The binder covers a surface of Scalindua integrase made of a long, acid-rich loop region, nearby strand residues and one face of a helix. The target sequence may represent just one domain of the protein. All structures and binding effects described here come from computation, and none has been measured.

Target: MYANIDDFVEDLNKLKKEYLPNSELETVYKRTDKVSIRITISSSIFIDVYANIENNRYDLSLIKDNQRVFGYDNLESWHYHPLNKQDDHIEIDEPSFNKIFNELTNLIHIL

Starting antibody Fv: VH: EVQLVESGGGVVQPGRSLRLSCAASGFTISDYHMHWVRQAPGKGPEWVAVIFRKRSRTHSADSVKGRFTISRDNSFNTLYLQMNSLGPEDTAVYYCARDGRVRRGGNWVRYIDFWGQGTLVTVSS VL: QSVLTQPPSVSGAPGQRVTISCTGSSSKIVDINPVHWYQQLPGRAPKLLIFDNNKRPSGVPDRFSGSKSGTSASLAITGLQTEDEAYYYCQSLIIALGQEVFGGGTKVTVL

Structure prediction before any mutation:
């Protein structure tokens, strides 16, 4: 995935600007090897992003009303949790973050 | 040559159980996501369940969740469907199906590329 | 309500062109998710005809073509032949729901 956390953050900012130009991006914390970011869509809708390049871990979660309603992560393997079925794991091949953002933004329109 | 051969169908009474088998040849079953798809008489196909390649995670349609279990035996290259608590709505031809995939840009696109000939399950009182 | 809707039947004379539509219940379903097409001859299992919107597997004649525009996908059969009389199904994986979904099918009748 990424060898440098700054490259991940740069790409994330580009995707946010492309797909979610009216949202607010806040870095919750950032270290040499990891970052936690919140993208605020509304008072009740967020995208929470976690990345750790040291152990190659990524988690991108769509939050509504303080609950995850959809998300992509690679714990053990890449998978996603379908809308309103957060115990389900749909196995996938490694996705691009462009694909993940495209899917997340389309879901926002139906929340 | 890819072949998928289903067996184990038949006539059963409501409330009973049945186990379907699908013998695969011409490919290694654990390299592919594998599906069961059913087709009720006069209706279009309805997806039933998938078992994912490499890992044994599964996912199934809401209409069968908790009643049907997809599994495989990699040493016999065979896919299974255990069907419990059968009702008349489960009457259908059951197909074993292979999930193909193609890379398009930086992403994968999945589709069913091969179907077996099916096995008929009739749930009749 | 069906997630993918097809007309129940279409007909054409030999040599003519017929088209089969596949419309998502939401304007985004067909736009976002790749659409695949299957042919089912009488008494036979379905067979892959078109995948990833418009790609033909080996052995499928070039008179079959797929396309996608906005909310709808289409299968076109040009130079209609008597052996084309069959049921045709569209299918997609609806990523947000984690569901493989088939259309209800279209019977093609050759006059």
């Amino acid at each position: 995935m990424y060898a440098n956390i700054d490259d991940f953050v740069e790409d994330l900012n580009k995707l946010k600007k492309e797909y979610l130009p009216n949202s607010e991006l806040e870095t919750v914390y950032k270290r040499t090897d990891k970052v936690s970011i919140r993208i605020t869509i509304s008072s009740s809708i967020f995208i929470d992003v976690y990345a750790n390049i040291e152990n190659n871990r990524y988690d991108l979660s769509l939050i509504k009303d303080n609950q995850r309603v959809f998300g992509y992560d690679n714990l053990e393997s890449w998978h996603y949790h379908p809308l309103n079925k957060q115990d389900d794991h749909i196995e996938i091949d490694e996705p691009s973050f462009n694909k993940i953002f495209n899917e997340l933004t389309n879901l926002i329109h139906i929340l | 040559e890819v072949q998928l051969v289903e067996s184990g169908g038949g006539v059963v009474q409501p409330g009973r159980s049945l186990r379907l088998s699908c013998a695969a040849s011409g490919f290694t079953i654990s390299d592919y996501h594998m599906h069961w798809v059913r087709q009720a008489p006069g209706k279009g196909p309805e997806w039933v369940a998938v078992i994912f390649r490499k890992r044994s995670r599964t996912h199934s349609a809401d209409s069968v969740k908790g009643r049907f279990t997809i599994s495989r035996d990699n040493s016999f290259n065979t896919l299974y469907l255990q069907m419990n608590s059968l009702g008349p709505e489960d009457t259908a031809v059951y197909y074993c199906a292979r999930d193909g995939r193609v890379r398009r840009g930086g992403n994968w696109v999945r589709y069913i590329d091969f179907w077996g000939q099916g096995t008929l399950v009739t749930v009749s009182s | 309500q069906s997630v993918l809707t097809q007309p129940p039947s279409v007909s054409g004379a030999p040599g003519q062109r017929v088209t089969i539509s596949c419309t998502g219940s939401s304007s985004k379903i067909v736009d976002i998710n790749p659409v695949h097409w299957y042919q089912q001859l009488p008494g036979r299992a379905p067979k892959l005809l078109i995948f990833d919107n418009n790609k033909r597997p080996s052995g499928v004649p070039d008179r079959f073509s797929g396309s996608k525009s906005g909310t709808s996908a289409s299968l076109a059969i040009t130079g209609l032949q008597t052996e084309d009389e069959a049921y045709y199904y569209c299918q997609s994986l609806i990523i947000a729901l984690g569901q493989e979904v088939f259309g209800g099918g279209t019977k093609v009748t050759v006059l």

Binder residues carry H: for the heavy chain or L: for the light chain, while target residues have no prefix. Numbering is sequential along each chain and follows no antibody scheme. Each round is compared with the baseline, the best design so far.

## Round 1

H:R101->S comes out behind in the prediction. The CDR-H3 arginine packs against D93 and forms a salt bridge with it, whereas the serine variant has no reliable pose. Serine probably lacks the reach and charge this site needs.

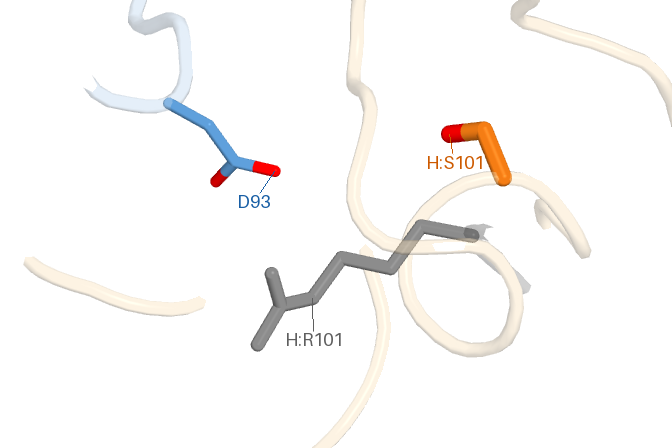
H:R101->S beside D93, with the old side chain gray, the new one orange and the target blue. Each close-up shows one of several predicted models, with close polar atoms joined by dashes; the description keeps to bonds found in a majority of the models.

## Round 2

Together, H:R57->T, H:W108->F, L:I95->P and L:A96->F fall behind in the prediction. In the baseline, H:R57 pairs with E76 and E91, H:W108 rests on D93, and the two CDR-L3 residues make backbone hydrogen bonds to Y80, L83 and E103. The variant cannot be placed with confidence. Proline and a bulky ring could disturb that backbone, but no replacement is isolated.

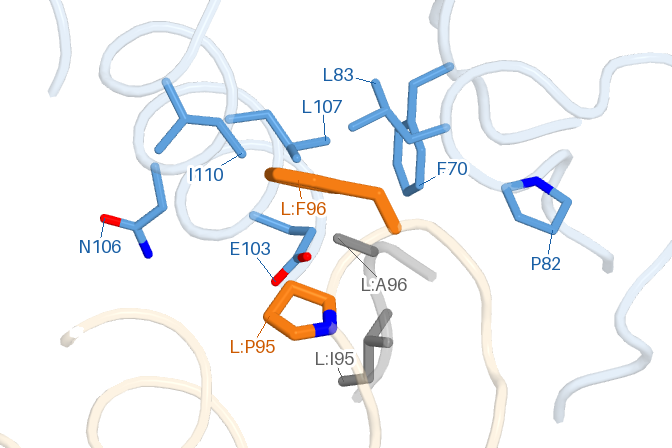
L:A96->F and L:I95->P overlaid on the baseline pose, near P82, L83, E103 and L107.

## Round 3

H:G106->K leaves the prediction about level. Glycine and lysine alike only graze E94 and S96, so the added charge seems to find no firm partner. Although H:R55 gains packing on E91, the baseline stays.

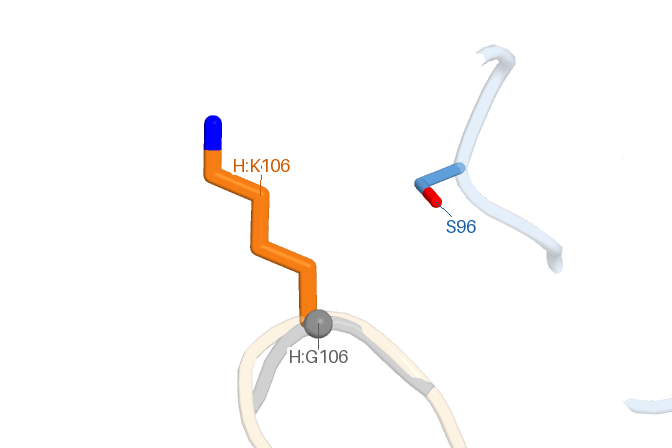
H:G106->K near S96.

## Round 4

H:H33->F comes out ahead in the prediction and becomes the baseline. The CDR-H1 histidine has no lasting contact, while phenylalanine packs on E91, plausibly against its nonpolar stem. The H:K54 backbone also gains a hydrogen bond to E91, and H:R110 a salt bridge to D93, so some benefit may be indirect.

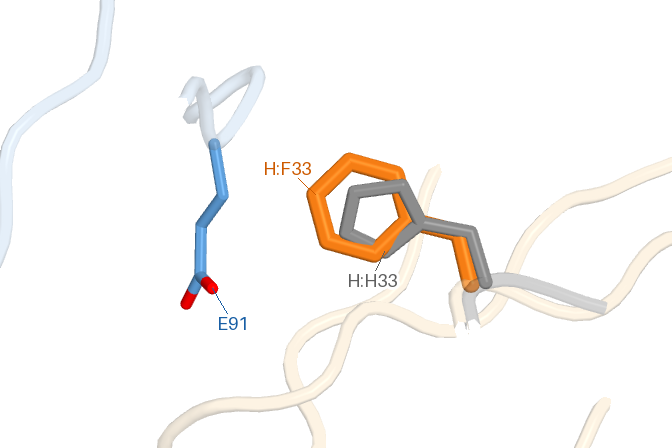
H:H33->F next to E91.

## Round 5

With H:N107->D, the design moves ahead in the prediction, and the replacement is kept. Both CDR-H3 residues hydrogen-bond to the side chain and backbone of S96 and pack on K99. A negative charge may suit the neighboring lysine, though no salt bridge forms there. Elsewhere, E91 gains a salt bridge from H:R53 and packing from H:K54.

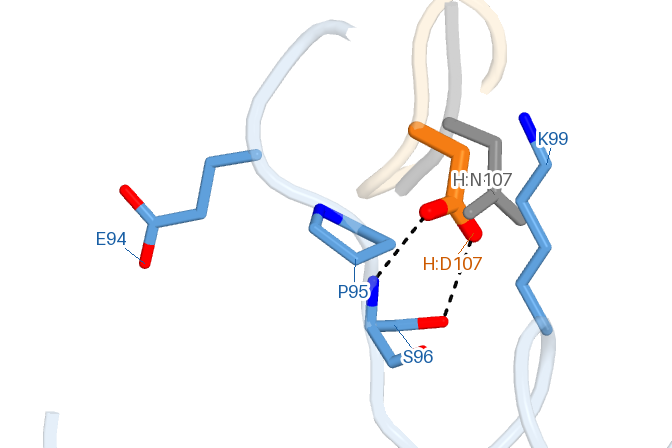
H:N107->D among E94, P95, S96 and K99.

## Round 6

H:F52->S with L:L97->V roughly ties the baseline in the prediction and is not kept. In CDR-H2, serine gives up the ring's packing on I90 but stays against E91 and adds a hydrogen bond to it. Valine, like leucine, only brushes the target. The E91 salt bridge passes from H:R53 to H:R57, and H:K54 loses contacts, so gains and losses may cancel.

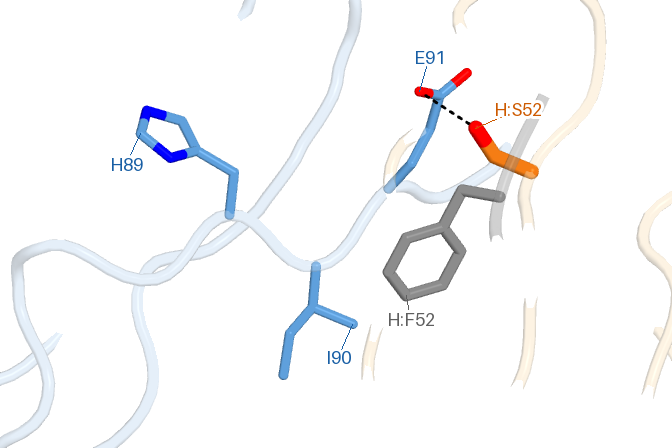
H:F52->S beside H89, I90 and E91.

## Round 7

H:D107->W lands far behind in the prediction. Aspartate's hydrogen bonds to S96 give way to a complex with no trustworthy pose. Since asparagine also makes those bonds, the site appears to suit a small polar group that a large indole cannot imitate.

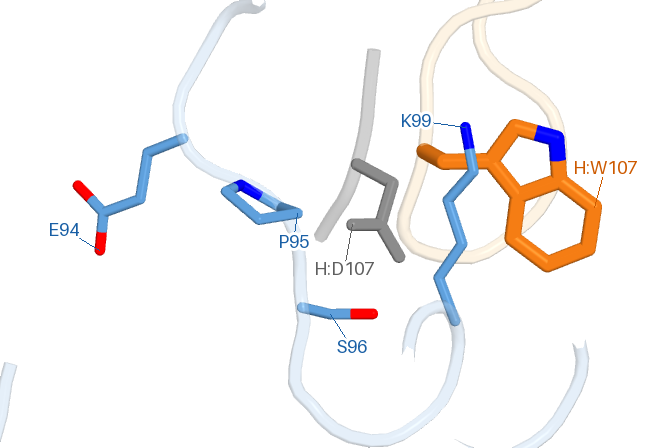
H:D107->W against E94, P95, S96 and K99.

## Round 8

The prediction puts H:R53->G, H:R57->S, L:A96->V and L:G98->R far behind. The two arginines supply salt bridges to E76, E91 and D93 in the baseline, while L:A96 fits against L107 and L:G98 skims Y80, P82 and I90. No dependable pose emerges afterward. Lost charge pairing and crowding around CDR-L3 are both plausible, and they cannot be separated here.

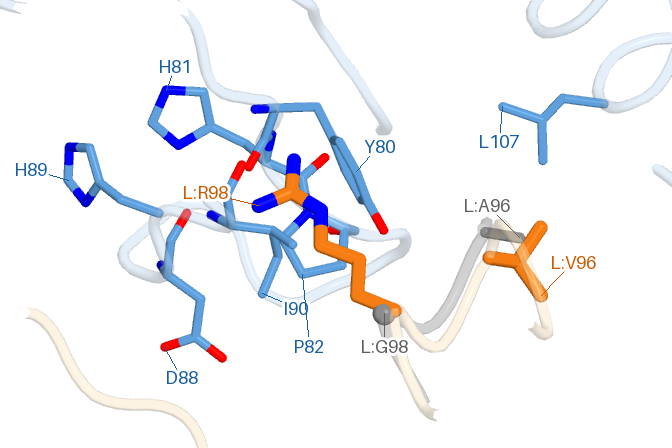
L:G98->R and L:A96->V laid onto the baseline pose, near Y80, P82, I90 and L107.

## Round 9

H:K54->A makes little difference to the prediction, and the baseline stands. Alanine loses the CDR-H2 lysine's packing on S77 and E91 but retains the backbone hydrogen bond to E91. The long side chain apparently contributes little.

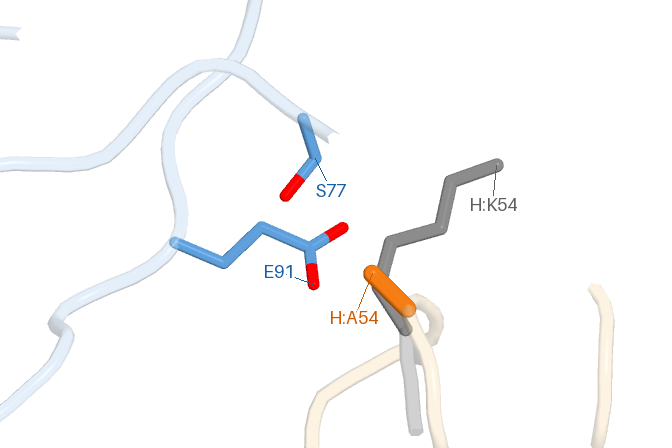
H:K54->A near S77 and E91.

## Round 10

H:K54->Q also finishes about even in the prediction and is set aside. Glutamine preserves both the packing and the backbone bond. Together with alanine, it suggests that this position needs no positive charge, despite the acid nearby.

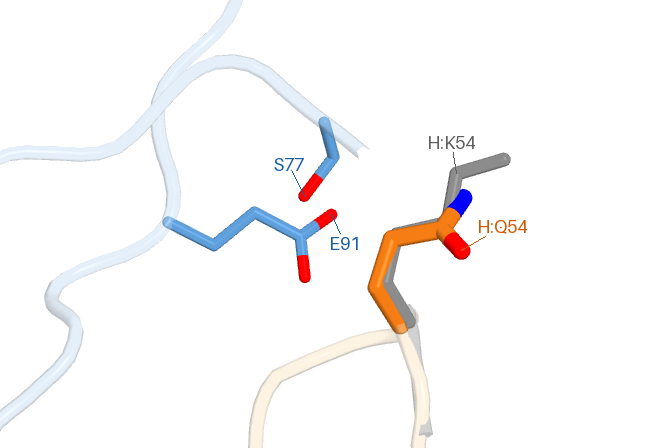
H:K54->Q alongside S77 and E91.

## Round 11

H:R101->S, now made on the updated baseline, trails far behind in the prediction. Again an arginine paired with D93 is removed, and again the pose becomes uncertain. H:R53 and H:R110 also pair with D93 in this baseline, yet seem unable to compensate.

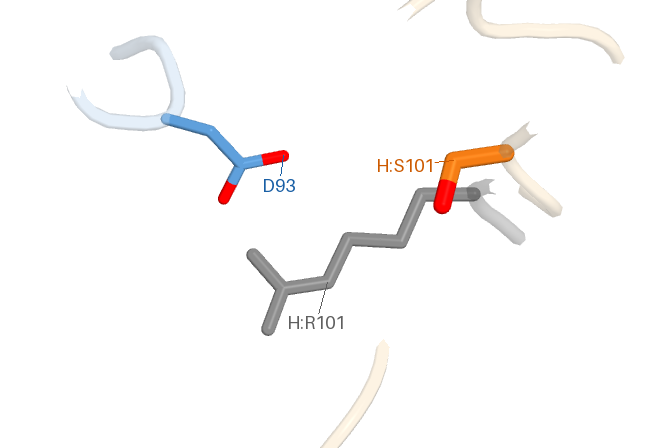
H:R101->S facing D93.

## Round 12

Combining H:R53->N, H:K54->S, L:I95->T and L:G98->L leaves the design far behind in the prediction, without a credible pose. Asparagine cannot reproduce the salt bridges to E91 and D93, threonine offers less nonpolar surface to Y80 and E103, and leucine adds bulk where glycine lies close to the target. H:K54 tolerates other replacements, making it the least likely cause.

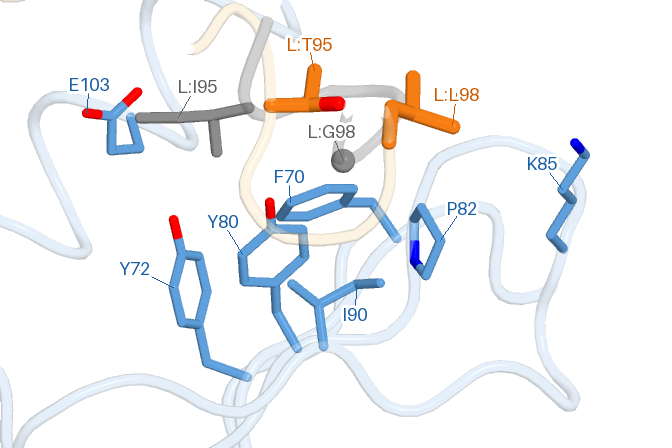
L:I95->T and L:G98->L superimposed on the baseline pose, near F70, Y80, P82, I90 and E103.

## Round 13

H:K54->N, H:R57->K, H:R110->K and L:G98->N together come out far behind in the prediction. The baseline arginines pair with E76 and D93, and although lysine keeps their charge, the variant has no settled pose. Geometry may matter as well as charge. However, L:G98 is replaced here as in rounds 8 and 12, so losing glycine could contribute to all three setbacks.

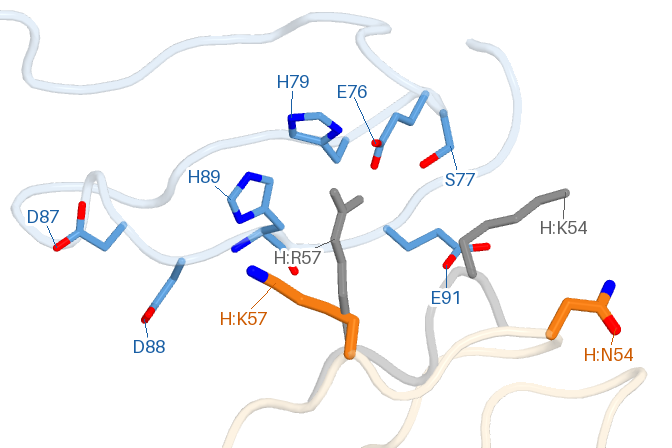
H:R57->K and H:K54->N placed on the baseline pose, near E76, S77, H89 and E91.

## Round 14

H:R57->N with L:I32->L holds about level in the prediction, so the baseline remains. Asparagine keeps the packing on H89 but loses the salt bridge to E76 and the hydrogen bond to S77. In CDR-L1, leucine rests on N106 as isoleucine does. H:R57 thus looks dispensable here, which cautions against blaming it for the earlier grouped losses.

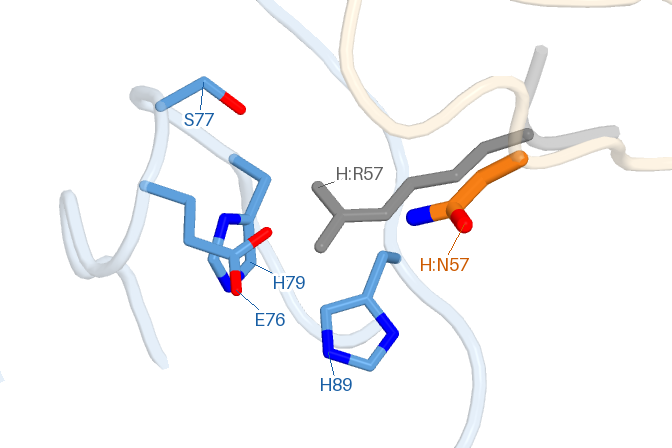
H:R57->N among E76, S77, H79 and H89.

## Round 15

H:F52->Y and L:K28->Y pull ahead in the prediction, and both are carried forward. H:Y52 maintains the packing on I90 and E91. In CDR-L1, lysine's contact with H109 gives way to tyrosine packing on I110, a reasonable match for a nonpolar helix residue. The E91 salt bridge shifts from H:R53 to H:R57, as it does without benefit in round 6. Neither tyrosine can take sole credit.

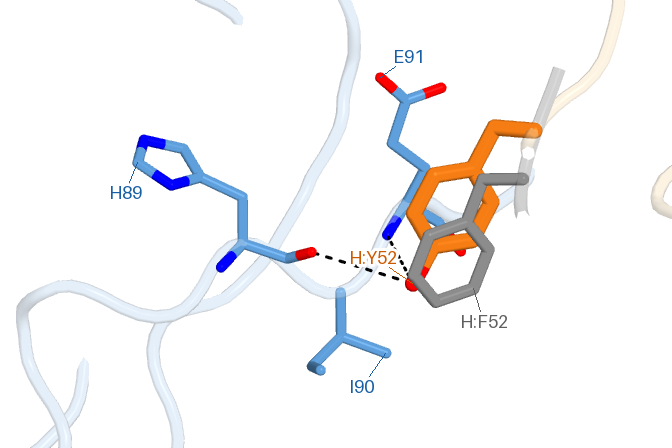
H:F52->Y beside H89, I90 and E91.

## Round 16

H:S56->G, H:R110->Y, L:L93->H and L:Q99->E come out ahead in the prediction and form the new baseline. H:Y110 trades a salt bridge for hydrogen bonds to the side chain and backbone of D93. In CDR-L3, two glancing contacts become specific: L:H93 hydrogen-bonds to Y80, and L:E99 pairs with K85. Heavy-chain position 56 has no stable contact either way. The new polar contacts may collectively outweigh the lost packing of H:F33 on E91 and H:R101 on D93.

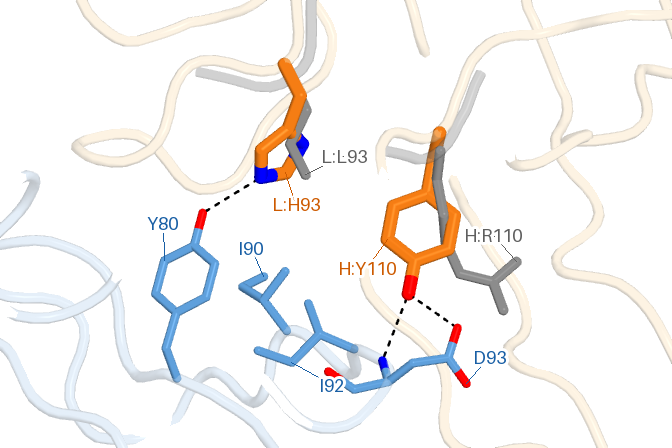
H:R110->Y and L:L93->H near Y80, I90, I92 and D93.

## What the target asks of a binder

The best design is that of round 16, far ahead of the start in the prediction and with a confidently modelled interface.

Final design: VH: EVQLVESGGGVVQPGRSLRLSCAASGFTISDYFMHWVRQAPGKGPEWVAVIYRKRGRTHSADSVKGRFTISRDNSFNTLYLQMNSLGPEDTAVYYCARDGRVRRGGDWVYYIDFWGQGTLVTVSS VL: QSVLTQPPSVSGAPGQRVTISCTGSSSYIVDINPVHWYQQLPGRAPKLLIFDNNKRPSGVPDRFSGSKSGTSASLAITGLQTEDEAYYYCQSHIIALGEEVFGGGTKVTVL

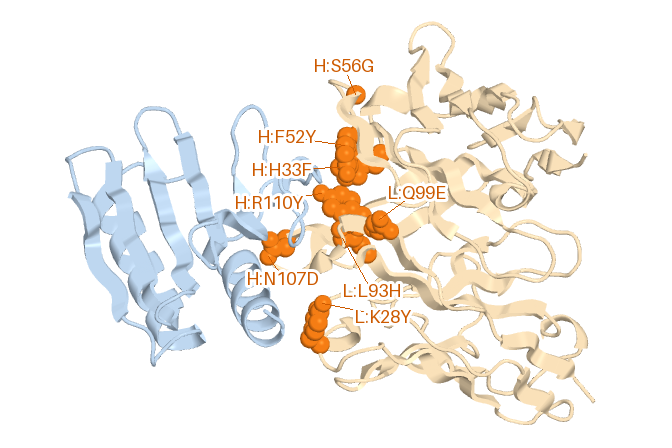
The final complex, with the target pale blue, the binder pale orange and side chains that differ from the start as orange spheres.

The predictions favor arginine at H:101 facing D93, a small polar residue at H:107 for S96, preferably aspartate, and phenylalanine over histidine at H:33, near E91. Around them, H:R53 and H:Y110 also engage D93, framework H:D62 and H:K65 pair with K85 and D88, and the backbone of L:I95 and L:A96 bonds to Y80 and L83.

Supported only in combination are tyrosines at H:52 and L:28, covering I90 and I110, and the polar set H:Y110, L:H93 and L:E99. Positions H:54, H:106 and, in one paired test, H:57 appear more forgiving.

The predictions argue against shortening H:R101 to serine or putting a bulky ring at H:107. With less certainty, they also disfavor removing H:R53, reshaping L:I95 and L:A96, or adding a side chain at L:G98.